# A minibinder for the helical face of a bacterial activator domain

The binder covers a long helical surface on a bacterial transcriptional activator domain-containing protein from Anaerolineae. Aromatic and aliphatic side chains line most of this face, with acidic residues along one edge.

Target sequence: MAEDRYTDWVIEMRREIASDFCDLLTLLADVYAALGQYPQAIDAGETALRKDPLLESVYRRLMRYHYCQGEKGQALRVYRDCLKLFEELFGESPTLATRELHQAIAGDQPVDCLAKE

Starting binder, 94 residues: NKSLKEGKKEFKKLYKYNKFYKDAIEELKAEFEKAIKKLVEKAEEEDDEDVKDEAKAMSKSTKSKIKALIGRVISKRAEKYLSEEEKFEAEEEQ

Co-folded model of the target and the binder:
């Protein structure tokens, strides 16, 4: 009983800490993107994904950052990384939002570089 | 008391994990302060009230999230848990 309580709340606390840290990194990426400092925004987003590689909204941010700094190839690679991981872990495609962003980039359509979705 | 000793090991790991994140958050806080300051300065130069409002909102949101994260990581929960460990250790001497 006490051992089970220790294990459960320790796991939960670690998860909450990691989640909060990733939220801060994502917010930092948003600030750097608003500054037009895309390399720094990308670094913050990549750091968040190293902590939690399932943050699909961060993949979308990175796709936008690369694309908006003229690196279409890198933006498409970010999408492929997201697709590969979700297929391997869940047998599922990314969400509609991510797929629509990919289609817009692949079709050379303009995107909102500061979108937070 | 093997179960309790195993729980104590996990608690010490969590305390070290919390301290590592505290140090990382302090470094991130400094980076945020610099980036937010630049964003507010850029917004003031553009003389656009919507941009200024967004920058201020971003600054407040950031400060609130940092405060909340520090509260969880260093938190009274972790200190409370350590206090329980200290109490248990005192009981072992009896």
């Amino acid at each position: 009983m006490a051992e089970d309580r220790y294990t459960d709340w320790v796991i939960e606390m670690r998860r909450e800490i990691a989640s909060d840290f990733c939220d801060l990194l994502t917010l930092l990426a948003d600030v750097y993107a608003a500054l037009g400092q895309y390399p720094q925004a990308i670094d913050a987003g990549e750091t968040a994904l190293r902590k939690d590689p399932l943050l699909e909204s961060v993949y979308r941010r990175l796709m936008r950052y690369h694309y908006c700094q003229g690196e279409k190839g890198q933006a498409l690679r970010v999408y492929r990384d997201c697709l590969k991981l979700f297929e391997e872990l869940f047998g599922e495609s990314p969400t509609l939002a991510t797929r629509e962003l990919h289609q817009a980039i692949a079709g050379d359509q303009p995107v909102d570089c500061l979108a937070k979705e | 008391n093997k179960s309790l000793k195993e729980g104590k090991k996990e608690f010490k790991k969590l305390y070290k994990y919390n301290k590592f994140y505290k140090d990382a958050i302090e470094e991130l806080k400094a980076e945020f302060e610099k980036a937010i300051k630049k964003l507010v300065e850029k917004a003031e130069e553009e003389d656009d009230e919507d941009v200024k409002d967004e920058a201020k909102a971003m600054s407040k949101s950031t400060k609130s999230k940092i405060k909340a994260l520090i509260g969880r990581v260093i938190s009274k929960r972790a200190e409370k848990y350590l206090s329980e460990e200290e109490k248990f250790e005192a009981e072992e001497e009896q």

The surface runs from target Tyr6, Trp9 and Met13, through a middle around target Phe21 and Leu24, to target Ala34 and Leu35 at the far end. Target Glu16 and Asp20 form the acidic edge. The binder lays two helices along this strip.

All structures and outcomes here are computed predictions, with no binding measurements behind them. Each mutant is made from, and compared with, the incumbent, the best design so far. Residues belong to the binder unless marked as the target's.

## The middle of the strip

The first mutant has asparagine in place of Glu6 and arginine in place of Tyr21, and predicted binding is weaker. In the starting design, Glu6 lies near the like charge of target Glu3, while Tyr21 rests on target Ile17 and Phe21. The mutant cannot be placed reliably. Trading a ring for a charge on this nonpolar patch is the likelier cause, though the pair is not separated.

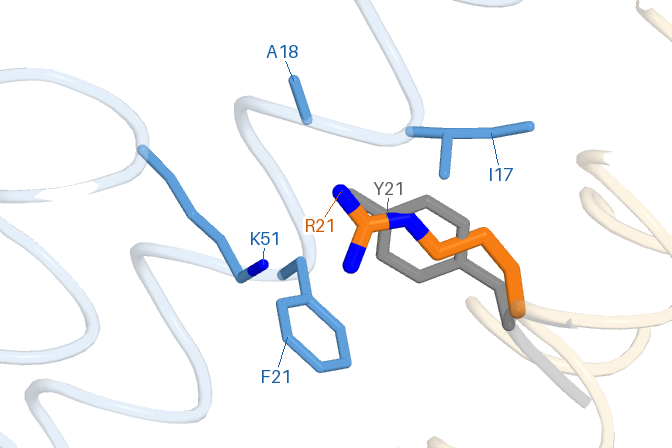
Arginine in place of Tyr21 near target Ile17 and Phe21, with the old side chain gray, the new one orange and target residues blue. Dashes in these pictures mark polar contacts in a single prediction; the text goes by what most predictions agree on, which may be fewer bonds.

With arginine in place of Leu69, predicted binding is far weaker. The second-helix leucine lies against target Asp20, Phe21 and Leu24, and the mutant has no dependable binding arrangement. Arginine could in principle pair with the aspartate, but probably suits the hydrophobic neighbours poorly. The starting design remains the incumbent.

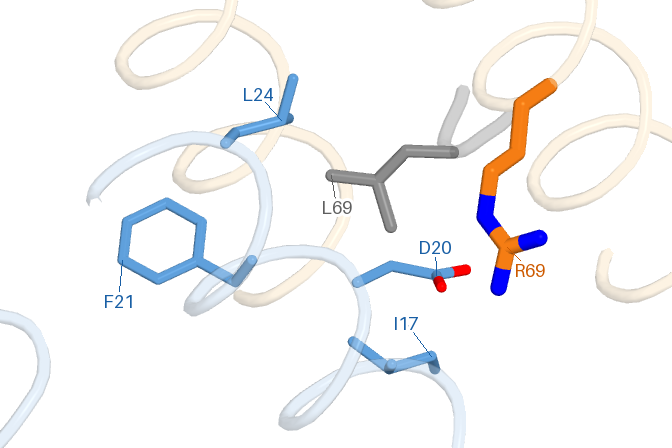
Arginine in place of Leu69, overlaid on the earlier pose beside target Ile17, Asp20, Phe21 and Leu24.

## The outer ends and the first helix

Leucine in place of Val51 makes predicted binding stronger, and this mutant becomes the incumbent. The valine, on the second helix, has no consistent contact, whereas the longer leucine just reaches target Ala34. Leu28 meanwhile loses target Leu25. So light a new contact explains little, and leucine's greater preference for helices may contribute.

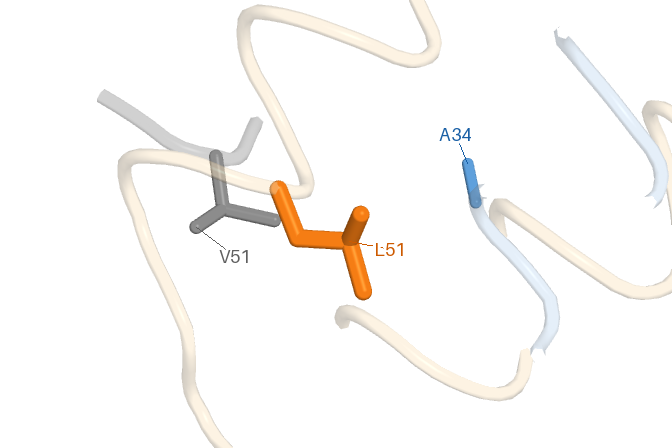
Leucine in place of Val51 beside target Ala34.

Isoleucine in place of both Glu10 and Lys65 leaves predicted binding about the same. Position 10 trades a salt bridge with target Arg14 for packing against target Glu3 and Tyr6. Position 65 moves from target Leu27 to target Asp20 and Leu24, while Leu69 loses that same Leu24. Gains and losses may cancel, and neither mutation is kept.

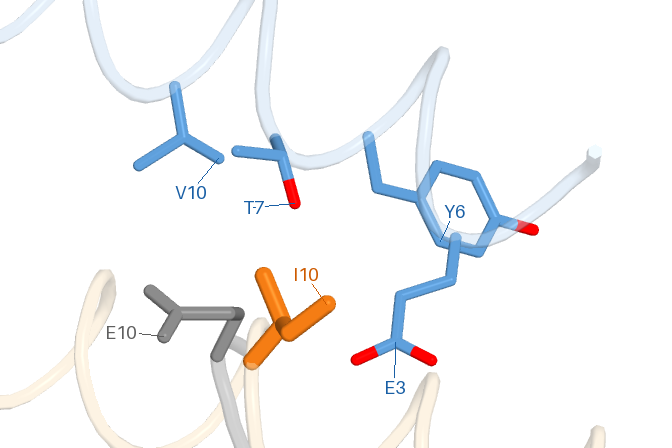
Isoleucine in place of Glu10 near target Glu3, Tyr6, Thr7 and Val10, with the old binder overlaid on the new pose.

Methionine in place of Leu4, with asparagine in place of Leu28, gives weaker predicted binding. Met4 meets target Glu3 more fully than leucine does. However, Leu28 sits against target Phe21 and Leu24, whereas Asn28 only grazes target Phe21, Leu25 and Leu28. A polar amide in this oily centre plausibly outweighs any gain at the tip, and the pair is dropped.

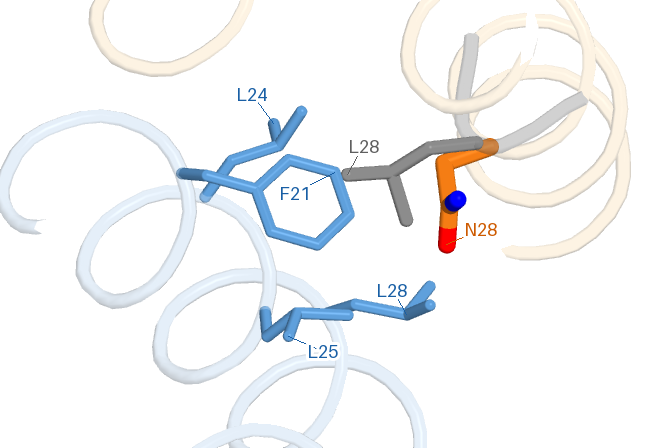
Asparagine in place of binder Leu28 among target Phe21, Leu24, Leu25 and Leu28.

For arginine in place of Gly7 and glutamine in place of Glu10, predicted binding is stronger, so both join the incumbent. Arg7 lies against target Tyr6, which glycine only brushes. Gln10 gives up the salt bridge to target Arg14 and lightly touches target Thr7. Covering the tyrosine or replacing a flexible glycine within a helix could help, but neither mutation is tested alone.

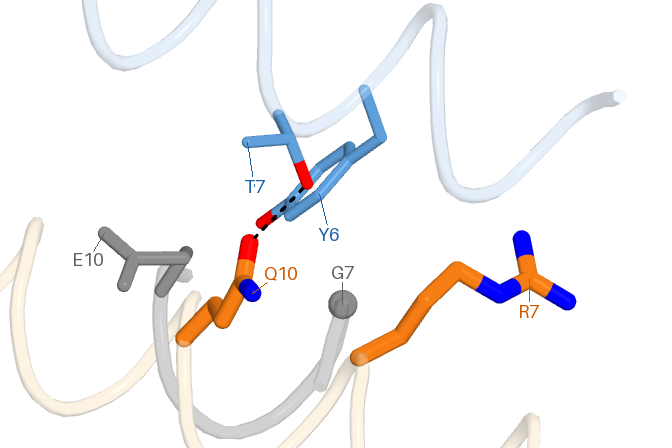
Arginine in place of Gly7 and glutamine in place of Glu10 near target Tyr6 and Thr7, with the old binder overlaid on the new pose.

## The second helix and the acidic edge

With glutamine in place of both Leu51 and Met58, predicted binding becomes much weaker. Leu51 skims target Ala34 and Met58 covers target Asp30 and Val31, but neither glutamine holds a contact. Salt bridges from Glu54 to target Lys116 and from Arg72 to target Glu16 also disappear. This end seems to need nonpolar cover, and the incumbent stands.

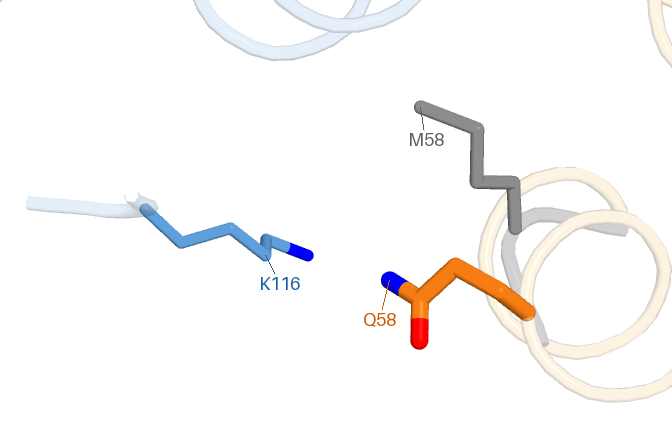
Glutamine in place of Met58, with target Lys116 drawn and the old binder overlaid on the new pose.

Serine in place of Ala35 and valine in place of Leu69 make little difference to predicted binding and are not retained. Alanine's packing on target Tyr32 gives way to glancing contacts. Val69 keeps target Asp20 and exchanges target Ile17 for target Leu24. Set beside the arginine mutant, this suggests that position 69 tolerates a smaller side chain that stays hydrophobic.

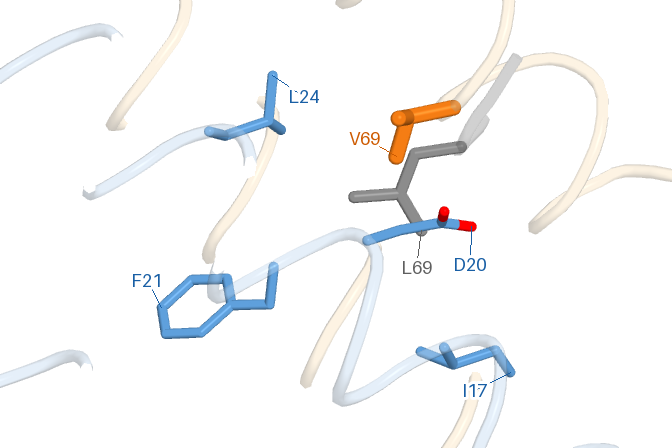
Valine in place of Leu69 beside target Ile17, Asp20, Phe21 and Leu24.

The next mutant carries tyrosine in place of Arg72 and histidine in place of Val73, and its predicted binding is far weaker. Arg72 forms salt bridges with target Glu16 and Asp20, while tyrosine finds no lasting partner. Val73 rests on target Ile17, while histidine merely grazes target Asp20. Lost charge pairing, lost packing or both could be responsible, and the mutant is discarded.

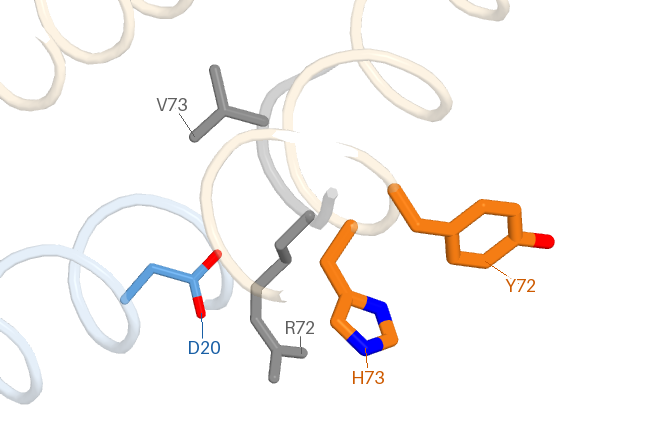
Tyrosine in place of Arg72 and histidine in place of Val73 near target Asp20, with the old binder overlaid on the new pose.

## The leucine-rich half of the strip

Histidine in place of Phe11 and methionine in place of Leu39 yield weaker predicted binding, so neither is kept. His11 preserves the contact with target Tyr6 and adds a backbone hydrogen bond to it. Met39 covers target Ala34 and Leu35, as leucine does. These contacts do not explain the decline.

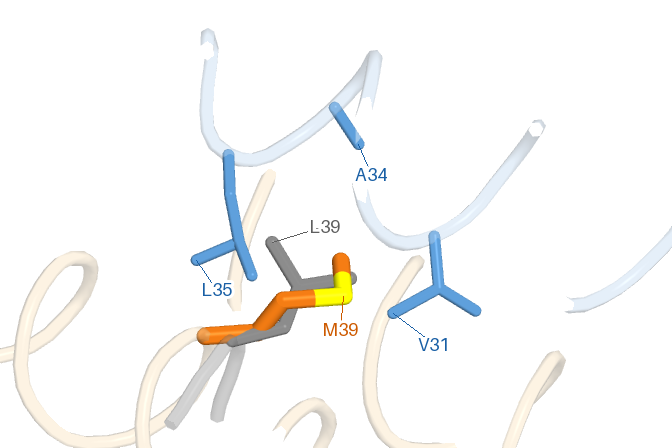
Methionine in place of Leu39 beside target Val31, Ala34 and Leu35.

With leucine in place of both Ala35 and Lys42, predicted binding is much weaker, and the incumbent stays. Position 35 adds target Val31 and Leu35 to its contact with target Tyr32, but Glu31 loses its packing on that tyrosine. Lys42 brushes target Ala34, Leu35 and Gly36, while Leu42 reaches only the alanine. The extra bulk at position 35 may crowd the interface, although the loss of lysine could also matter.

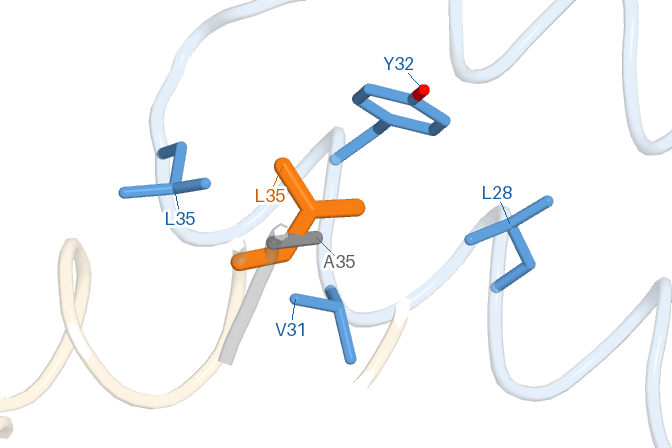
Leucine in place of Ala35 among target Leu28, Val31, Tyr32 and Leu35.

Glutamate in place of Lys65, together with valine in place of Ile66, makes predicted binding far weaker, and both are dropped. The partners are unchanged: target Leu27 for position 65 and target Leu24 for position 66. Contacts alone therefore give no explanation. A negative charge near the acidic edge, or looser packing by the shorter valine, may be at fault.

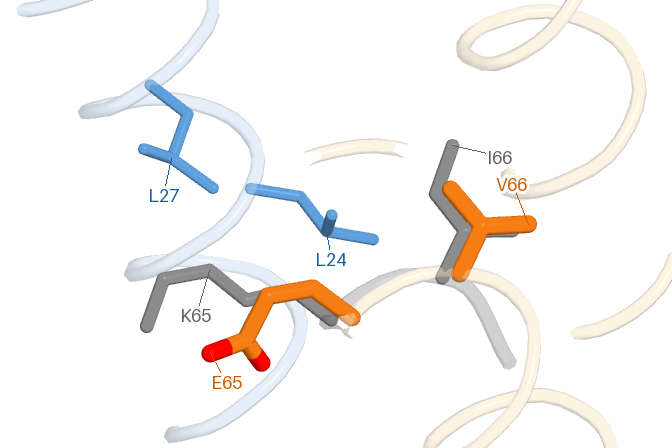
Glutamate in place of Lys65 and valine in place of Ile66 beside target Leu24 and Leu27.

## The aromatic end and the neighbouring acids

Histidine in place of Gln10 leaves predicted binding essentially level, so glutamine stays. Both residues skim target Thr7, and histidine also brushes target Val10. Such light contacts fit a peripheral position that accepts varied side chains.

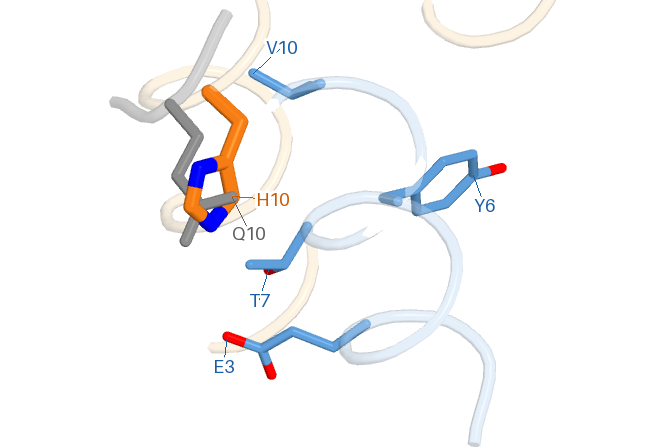
Histidine in place of Gln10 near target Glu3, Tyr6, Thr7 and Val10.

Methionine in place of Arg77 and asparagine in place of Lys80 give stronger predicted binding and a new incumbent. Met77 keeps target Trp9 and adds target Met13, while Asn80 reaches the tryptophan where lysine has no stable contact. Lys76 gains target Met13 and a salt bridge to target Glu16, although Arg7, Leu14 and Tyr17 lose contacts. Closer cover of this end by the second helix may explain the pair's benefit.

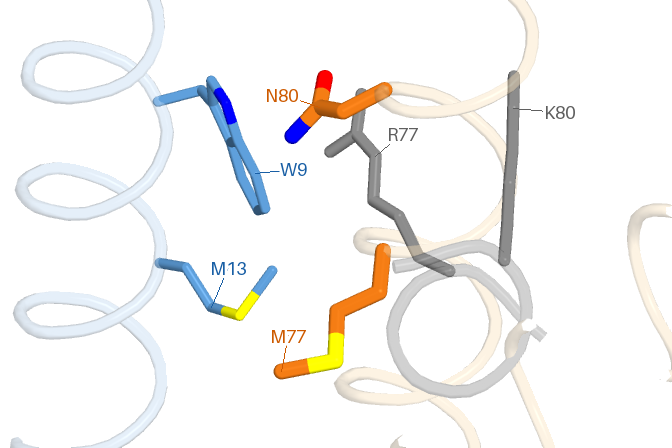
Methionine in place of Arg77 and asparagine in place of Lys80 beside target Trp9 and Met13.

A mutant with aspartate in place of Glu31, arginine in place of Lys65 and threonine in place of Arg72 shows far weaker predicted binding and is set aside. The shorter Asp31 loses the hydrogen bond to target Tyr32, and Thr72 loses the salt bridge to target Asp20. Arg65 leaves target Leu27 and pairs with target Asp23, which apparently cannot compensate. Reach may matter at both shortened positions.

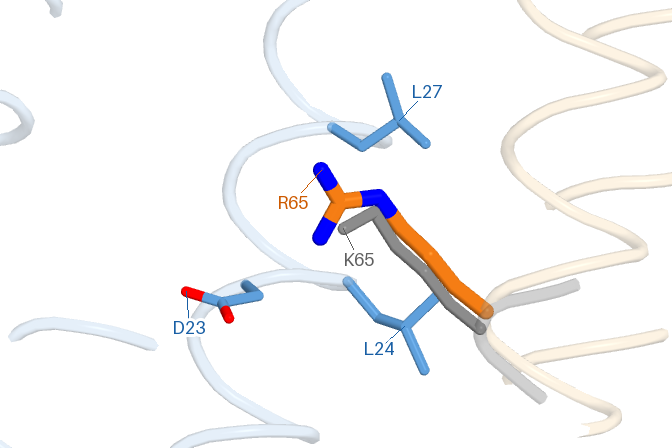
Arginine in place of Lys65 beside target Asp23, Leu24 and Leu27.

With alanine in place of Lys38, phenylalanine in place of Lys76 and lysine in place of Ser83, predicted binding is stronger, and all three carry forward. Position 76 gives up its salt bridge to target Glu16, but the ring spreads across target Trp9, Val10, Met13, Arg14 and Ile17. Lys83 newly reaches target Tyr6, and Ala38 retains target Leu35.

Nearby, Glu79 takes over target Trp9 from Met77 and Asn80, Asn80 hydrogen-bonds to target Tyr6, and Arg72 regains its salt bridge to target Glu16. The ring's fit on a largely nonpolar patch is an attractive explanation, but its share is not isolated.

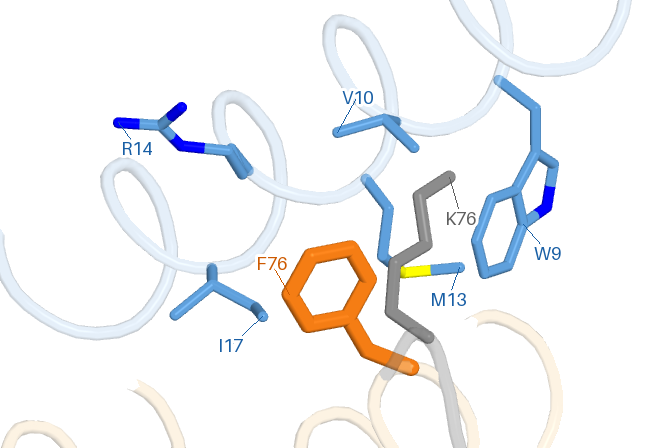
Phenylalanine in place of Lys76 among target Trp9, Val10, Met13, Arg14 and Ile17, with the old binder overlaid on the new pose.

## From the central leucines to the target's tail

Asparagine in place of Phe32 and leucine in place of Met58 leave predicted binding much weaker, and the incumbent holds. Phe32 covers target Leu24, Leu27 and Leu28, and Met58 lies on target Asp30 and Val31. The mutant yields no trustworthy pose. Removing the ring from the leucine cluster is the more drastic change, though both mutants that replace Met58 fare poorly.

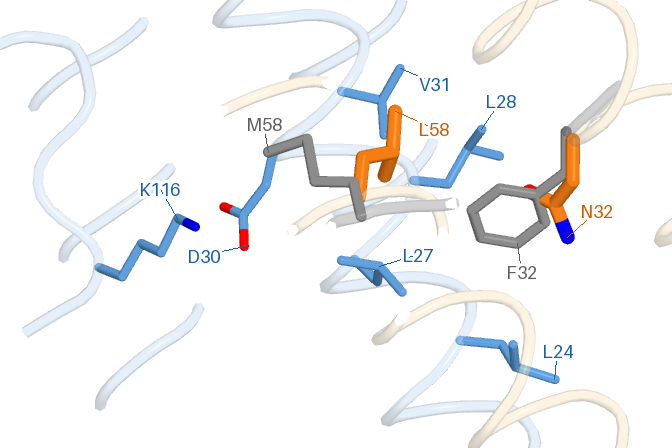
Asparagine in place of Phe32 and leucine in place of Met58, overlaid on the earlier pose near target Leu24, Leu27, Leu28, Asp30 and Val31.

Arginine in place of Glu54 produces no clear change in predicted binding and is not adopted. The salt bridge to target Lys116 gives way to packing on target Leu114 and a hydrogen bond to its backbone. The target's tail seems able to accommodate either charge.

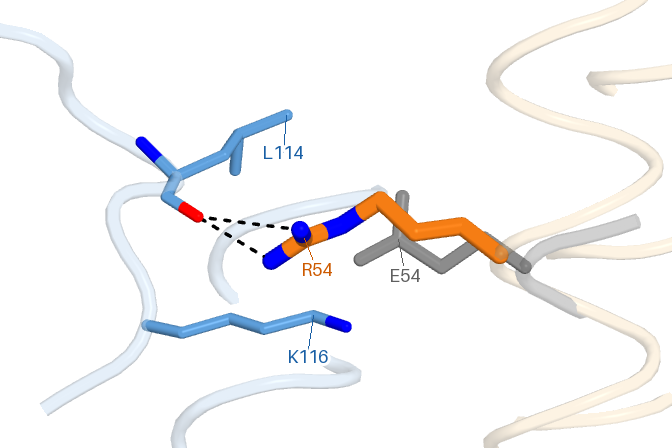
Arginine in place of Glu54 beside target Leu114 and Lys116.

## The whole interface

The best design is the incumbent formed when Ala38, Phe76 and Lys83 join the earlier Leu51, Arg7, Gln10, Met77 and Asn80. Its predicted binding is far stronger than that of the starting design, and its interface is modelled with confidence.

Final binder: NKSLKERKKQFKKLYKYNKFYKDAIEELKAEFEKAIKALVEKAEEEDDEDLKDEAKAMSKSTKSKIKALIGRVISFMAENYLKEEEKFEAEEEQ

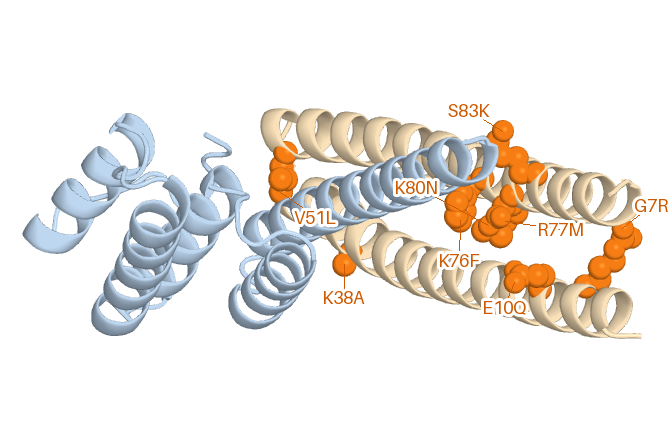
The final complex, with the target pale blue, the binder pale orange and side chains that differ from the start shown as orange spheres.

The predictions favor continuous hydrophobic cover along this target. Tyr21, Leu28, Phe32, Ile66, Leu69 and Val73 supply rings and aliphatic chains to the middle, while Leu39 and Met58 cover the far end, with leucine preferred at nearby position 51. At the aromatic end, the favored combination sets Phe76 against target Trp9 and Met13, with Asn80 and Lys83 at target Tyr6.

Along the edges, the predictions favor long polar side chains: Arg72 for target Glu16 and Asp20, and Glu31 for target Tyr32. Positions 10 and 54 allow more freedom. The clearest thing to avoid is arginine at position 69. On the less certain evidence of combined mutations, the predictions also disfavor polar replacements at positions 21, 28, 32, 58 and 73, bulk at 35, an acid at 65, and loss of the positive charge at 72.